The starting design was a 76-residue minibinder that rested its third and fourth helices against a largely helical face of the bacterial type I-E CRISPR-associated protein Cse2/CasB.

Target sequence: MQNSQPEVVEKTPESLASIIGRISGLIASEHFPNSDRAALKRMNPKKEPPLSFYRFAFRHLSQNWQTQRKAWQAVLNGMALMSPHIHRPDQPLGKVLAEERYSEARLERLLGAGDEIQRTLILRAVRFLAAKKQAVNWVDIAYLLLTHEPDKRENLHMNIARHYYQNLESKEQ

Starting design: SREAIIREMAQRPMDDELNDPVFAEIRKRLKKSGFYELFDEIIAEALAGGESDSDIEEDVLAAYAVNRDELEAELQ

Here is the predicted structure of the unmutated complex.
Amino acid sequence: MQNSQPEVVEKTPESLASIIGRISGLIASEHFPNSDRAALKRMNPKKEPPLSFYRFAFRHLSQNWQTQRKAWQAVLNGMALMSPHIHRPDQPLGKVLAEERYSEARLERLLGAGDEIQRTLILRAVRFLAAKKQAVNWVDIAYLLLTHEPDKRENLHMNIARHYYQNLESKEQ
Amino acid sequence: SREAIIREMAQRPMDDELNDPVFAEIRKRLKKSGFYELFDEIIAEALAGGESDSDIEEDVLAAYAVNRDELEAELQ
């Protein structure tokens, strides 16, 4: 029988895409407790999160989630609001917003906002998509919430805008 | 005021649903859940950000639809 301590330092960390796929599947599952889903839906990022958030975060998020707690609160809040139509990796955020006719003015404001305002605007866009029962690539949303390096943020914004303008109606009217 | 006008326009579809006893119960539960605080927060923040009345109305109605659908599922 072999007993070994896991090598902590050299292990490949779980990618953001893998985390997003996994946790969205958990929240969307019919086996996810309704009381936990409801608690996540009711979160207010201006207030201390409920125990349901901490239990989920310690069990399912990467061990460094605490350094970006408010961003992860917004991720879990938004996924719960969109349940069960949460994550589709083949549906980029910009594409879905264009197809659902999210206004250019709201998108411009969303991309240009900082920190607390941006979390608010992202959750408004999430409710817009949830009302239309439209799943989306949550990796795009998570990057918006978690990425702070200016050049990386500019690339995120450019890619979202590219998908948005590529998918606006050109001449269907 | 713009805030009052937007609030009135967003509420009109909600009021049309009150003839259905299921939606009357949903509206009662929305009141108790604090939905109207979210409603007011969306309007106030969006107005401060210079958003158009139609964009604000759409987002308020989206928030209503999400909360209504959740409560409707619970009542089923």
């Amino acid at each position: 029988m072999q007993n070994s301590q896991p090598e902590v330092v050299e292990k490949t960390p779980e990618s953001l895409a893998s985390i997003i796929g996994r946790i969205s599947g958990l929240i969307a599952s019919e086996h996810f407790p309704n009381s936990d889903r409801a608690a996540l839906k009711r979160m207010n990022p201006k207030k201390e999160p409920p125990l349901s958030f901490y239990r989920f975060a310690f069990r399912h998020l990467s061990q460094n989630w605490q350094t970006q707690r408010k961003a992860w609160q917004a991720v879990l809040n938004g996924m719960a609001l969109m349940s069960p139509h949460i994550h589709r990796p083949d549906q980029p955020l910009g594409k879905v917003l264009a197809e659902e006719r999210y206004s250019e003015a709201r998108l411009e404001r969303l991309l240009g906002a900082g920190d607390e305002i941006q979390r608010t605007l992202i959750l408004r866009a999430v409710r817009f998509l949830a009302a239309k029962k439209q799943a989306v690539n949550w990796v795009d949303i998570a990057y918006l919430l978690l990425t702070h390096e200016p050049d990386k943020r500019e690339n995120l914004h450019m890619n979202i805008a590219r998908h948005y303008y590529q998918n606006l109606e050109s001449k269907e009217q | 005021s713009r805030e009052a006008i937007i609030r009135e326009m967003a509420q009109r579809p909600m009021d049309d649903e009150l003839n259905d006893p299921v939606f009357a119960e949903i509206r009662k539960r929305l009141k108790k859940s604090g939905f109207y605080e979210l409603f007011d927060e969306i309007i106030a923040e969006a107005l401060a950000g210079g958003e158009s009345d139609s964009d604000i109305e759409e987002d308020v109605l989206a928030a209503y639809a999400v909360n209504r659908d959740e409560l409707e599922a619970e009542l089923q």

The binder's acidic E45, E51, D55, E58 and D59 met an arginine cluster on the target, made of R106, R109 and R124. Binder L38, I42 and V66 supplied nonpolar packing, while D69 and E70 paired with target K133 and K41.

All the structures here, and every gain, loss or lack of effect, were computed rather than measured. Each candidate was built from the template, meaning the best design up to that point, and compared with it.

## A65I/N67T

In binder helix 4, A65 only grazed target A131, and N67 made no lasting contact. With A65I/N67T, predicted binding was improved, and this became the template. I65 packed against A131, while T67 stayed out of contact. The larger nonpolar side chain plausibly filled spare room, though neither mutation was tried alone.

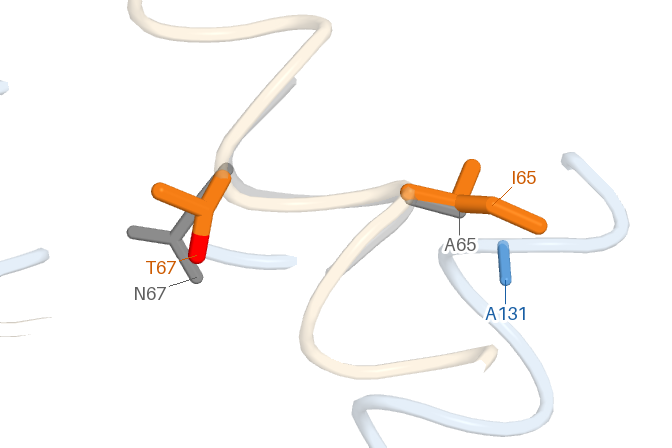
A65I/N67T near target A131, with old side chains in gray, new ones in orange and target residues in blue. Here and below, any dashes link polar atoms that lie close in one sampled model; only those that persist from model to model count as bonds in the text.

## I42D

Binder I42, in helix 3, lay against target R124. Replacing it with aspartate was predicted to weaken binding. D42 found no steady partner, and the binder shifted, making new contacts with target R42 and K46 but losing E45's salt bridges and L38's packing. Arginine has a hydrocarbon stem as well as a charged tip, and this position probably needed to cover the stem.

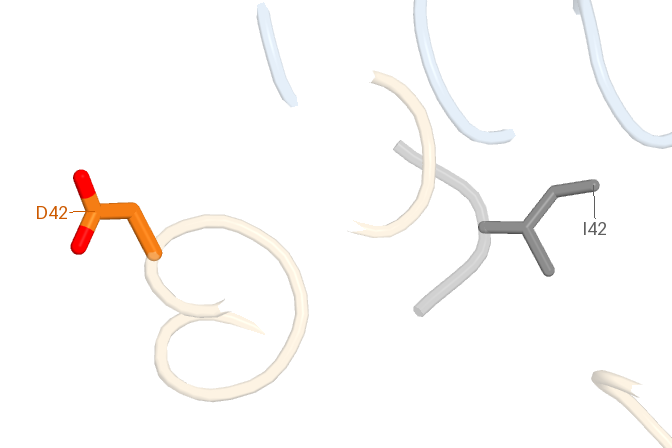
I42D, with the old binder laid onto the new pose and no target residue near enough to draw.

## D55P

Binder D55, in helix 4, hydrogen-bonded to target S103 and both packed and formed a salt bridge with R106. D55P was predicted to be strongly deleterious, and no reliable binding pose emerged. Proline offers no carboxylate to those partners and may also have disturbed the helix.

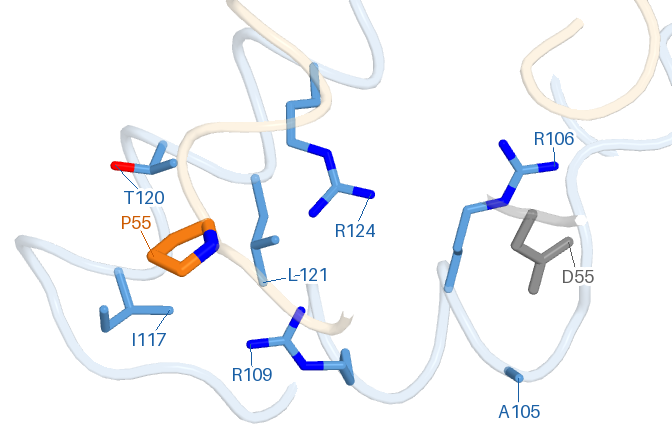
D55P laid onto the earlier pose, with target residues including R106, R109 and R124.

## I42M/D55N

This candidate altered both the binder's packing against target R124 and its link to S103 and R106. Predicted binding was sharply reduced, and the binder could not be placed with confidence. Asparagine keeps aspartate's size but lacks its charge, which may have mattered, although methionine could have contributed too.

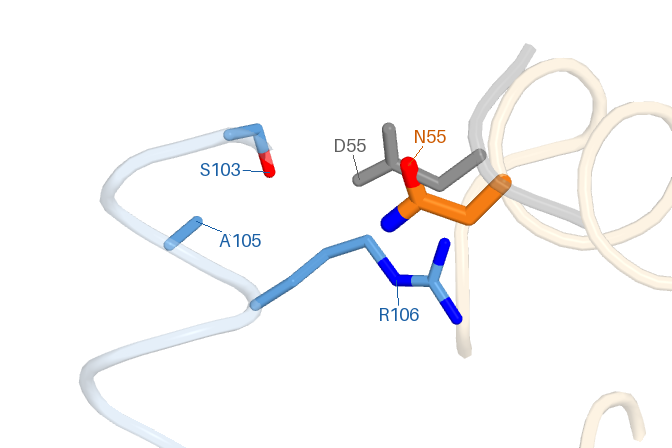
D55N with target S103, A105 and R106.

## I5T/E17D

Neither I5 nor E17, both in binder helix 1, had a steady contact with the target. Together the mutations were predicted to be beneficial, and they were carried forward. The new residues also stayed off the interface, while binder D59 regained the packing against target R124 seen in the starting design. Any effect was presumably indirect.

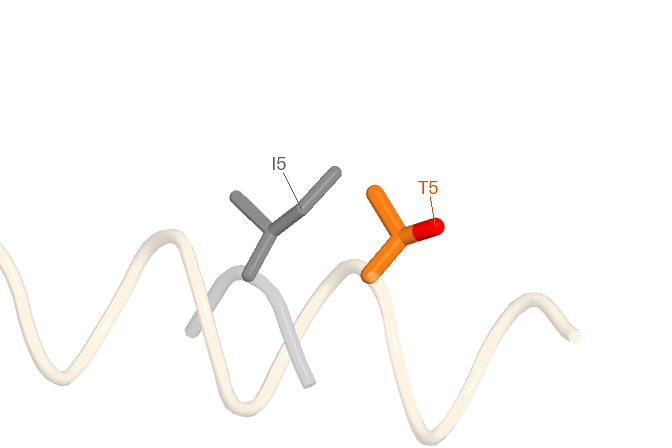
I5T, with no target residue close enough to show.

## G49D

Binder G49, in helix 3, just brushed target R109. With aspartate there, predicted binding was greatly reduced. D49 did form a salt bridge with R124 and a backbone hydrogen bond to R109, and other new contacts appeared. However, I42 lost its packing on R124, E45 its bridge to R109, and E51 its packing on R109. The added acid seems to have disrupted a better arrangement around those arginines.

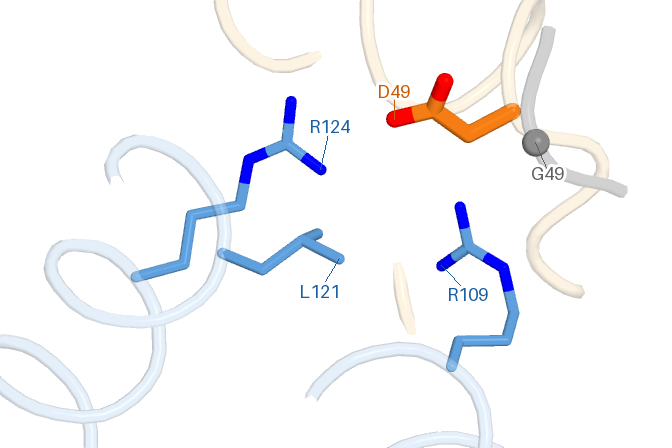
G49D with target R109, L121 and R124.

## E45A/E58D

Binder E45 bridged target R109 and R124, while E58 paired with R106 and leaned on F128. E45A/E58D was predicted to weaken binding substantially. A45 hardly reached either arginine, and the shorter D58 kept its salt bridge but lost F128. Lost charge, lost reach or both could have been responsible.

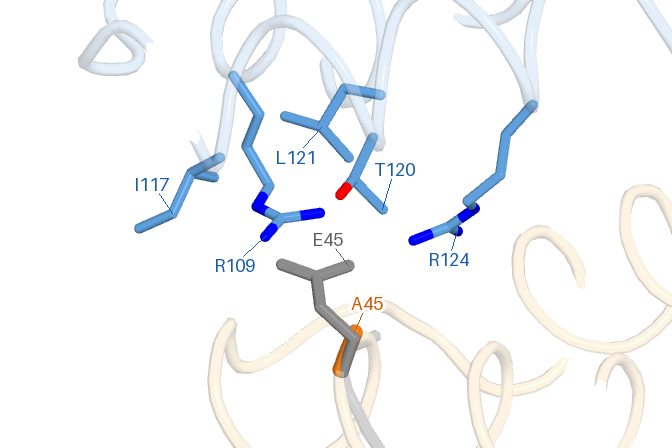
E45A with target residues including R109, L121 and R124.

## D55W/D59E

In binder helix 4, D55 held target S103 and R106, and D59 packed and formed salt bridges with R106 and R124. Enlarging both was predicted to be highly deleterious, leaving no dependable pose. Short acids may have fitted this spot best, but the pair could not reveal what D59E did alone.

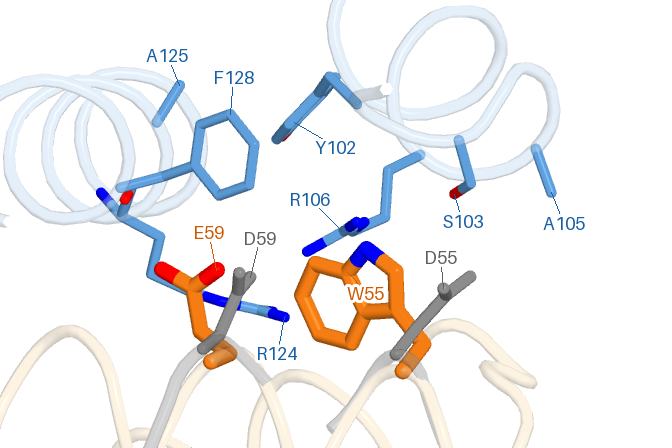
D55W/D59E laid onto the earlier pose, with target residues including S103, R106, R124 and F128.

## E45S/A62K

Here binder E45, the partner of target R109 and R124, changed along with A62, which sat in helix 4 lightly touching R127, F128 and A131. Predicted binding was much reduced, and the placement became uncertain. Removing an acid and adding a lysine both plausibly worked against such a positive surface, though their effects were not separated.

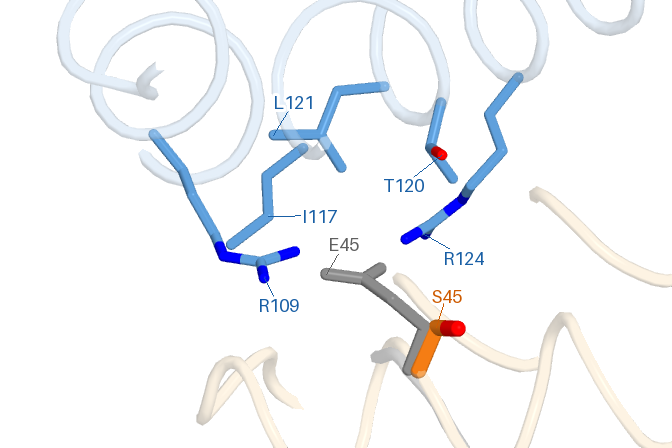
E45S laid onto the earlier pose, with target residues including R109 and R124.

## V66I

Binder V66, in helix 4, nestled against target R127, A130 and A131. Isoleucine, just one carbon larger, was predicted to weaken binding markedly. I66 touched the same residues, so the contacts did not explain the loss. A tight steric fit was one possibility.

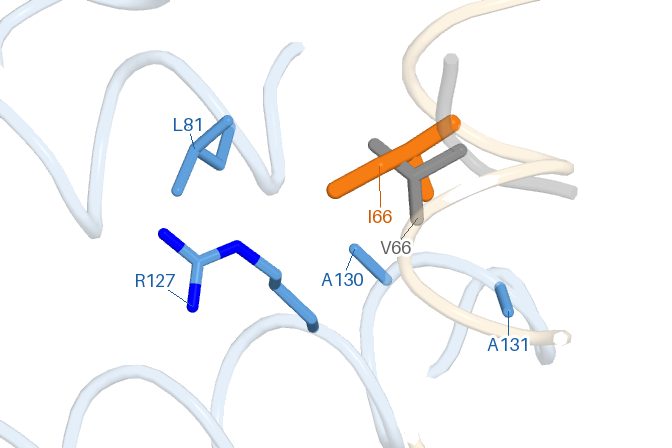
V66I with target L81, R127, A130 and A131.

## D55E/A62Q

This candidate lengthened binder D55, beside target S103 and R106, and A62, which skimmed R127, F128 and A131. The combination was predicted to be severely deleterious, with no convincing pose. Since the charge was preserved, size or geometry was the likelier problem, at either position.

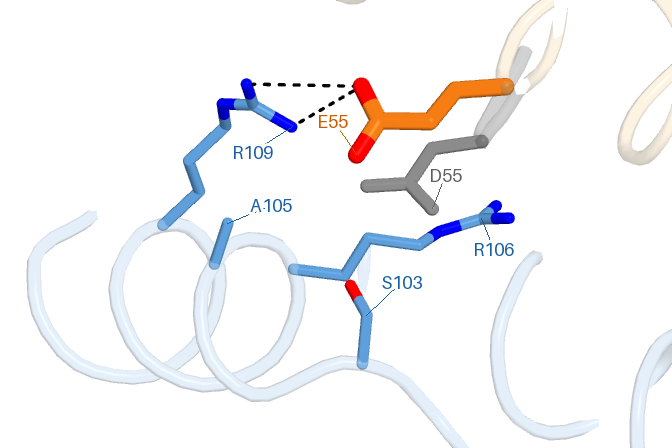
D55E with target S103, A105, R106 and R109.

## D55E

Next, glutamate alone replaced the binder aspartate that held target S103 and R106. Predicted binding was again greatly reduced. E55 still packed on R106, but it lost the S103 hydrogen bond and moved its salt bridge to R109. Binder E45 and E51 lost their own bridges to R109, and I42 came off R124. Despite new contacts elsewhere, the longer acid appeared to upset the network, and A62Q was not needed for a large loss.

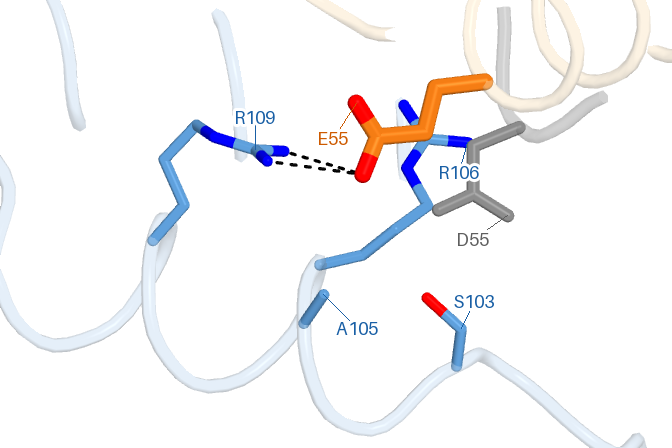
The single mutation D55E with target S103, A105, R106 and R109.

## D69E

Binder D69, further along helix 4, formed a salt bridge with K133 in a target loop. With D69E, predicted binding was essentially unchanged, and the template stayed as it was. E69 kept the bridge, probably because a flexible lysine could accommodate either length of acid.

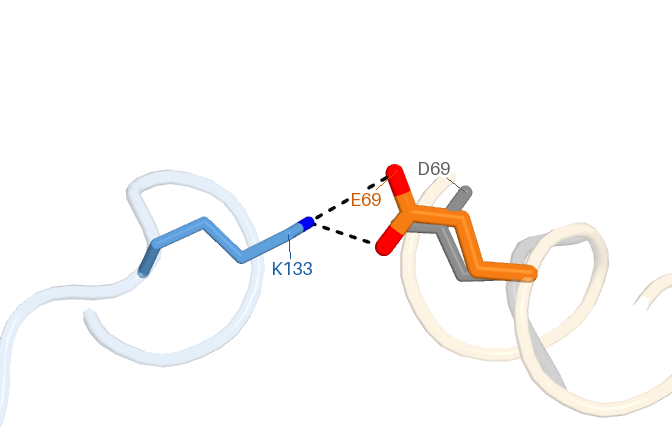
D69E with target K133.

## M14I

Binder M14, in helix 1, had no regular contact with the target. M14I was predicted to strengthen binding and joined the template. I14 made no steady contact either, so the interface offered no explanation, although an effect on the binder's own fold was conceivable.

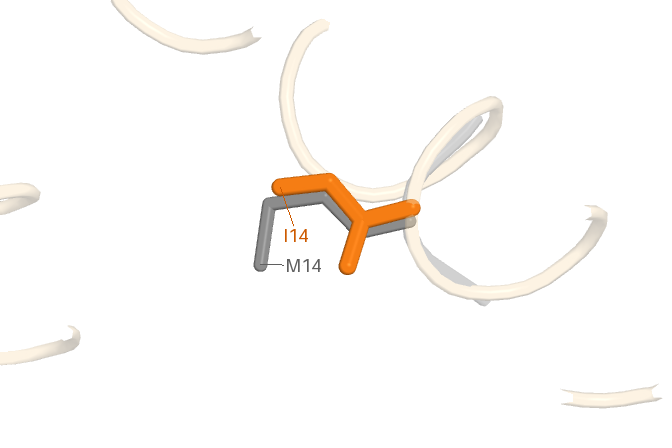
M14I, with no target residue within drawing range.

## D55W

Tryptophan alone now took the place of binder D55, the partner of target S103 and R106. Predicted binding was drastically reduced, and no trustworthy pose was found. The bulky, uncharged ring probably could not replace aspartate's polar contacts, so the earlier D55W/D59E result was no evidence against D59E itself.

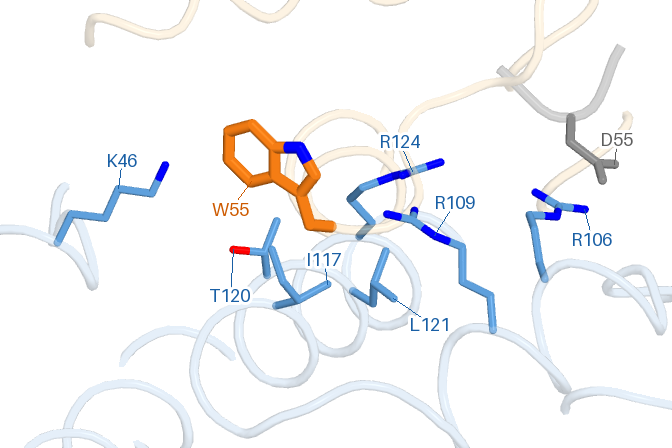
D55W laid onto the earlier pose, with target residues including R106, R109 and R124.

## What this target wants

The best design carried I5T/M14I/E17D/A65I/N67T. It had a confidently modelled interface, and its predicted binding was greatly improved over the start.

Final design: SREATIREMAQRPIDDDLNDPVFAEIRKRLKKSGFYELFDEIIAEALAGGESDSDIEEDVLAAYIVTRDELEAELQ

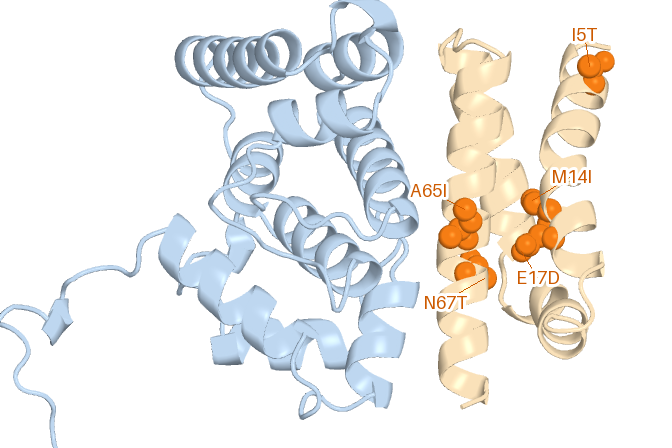
The final complex, with the target in pale blue, the binder in pale orange and side chains that differ from the start as orange spheres.

The predictions favored keeping the binder's acidic network of E45, E51, D55, E58 and D59 against target R106, R109 and R124. Aspartate at 55 had the clearest support, as every candidate that replaced it fared far worse. The evidence for E45, E58 and D59 came from paired mutations, and E51 was never varied. At 69, either acid served target K133.

Around that network, the predictions favored nonpolar packing by binder I42 on target R124, V66 on R127, A130 and A131, and probably I65 on A131, with the untested L38 resting on R127. They argued against extra acids at 42 or 49, against isoleucine at 66 and, less certainly, against long polar side chains at 62. Helix 1 offered predicted gains without steady contact, while at the interface, even a positively charged target called for acids of the appropriate length in the appropriate places.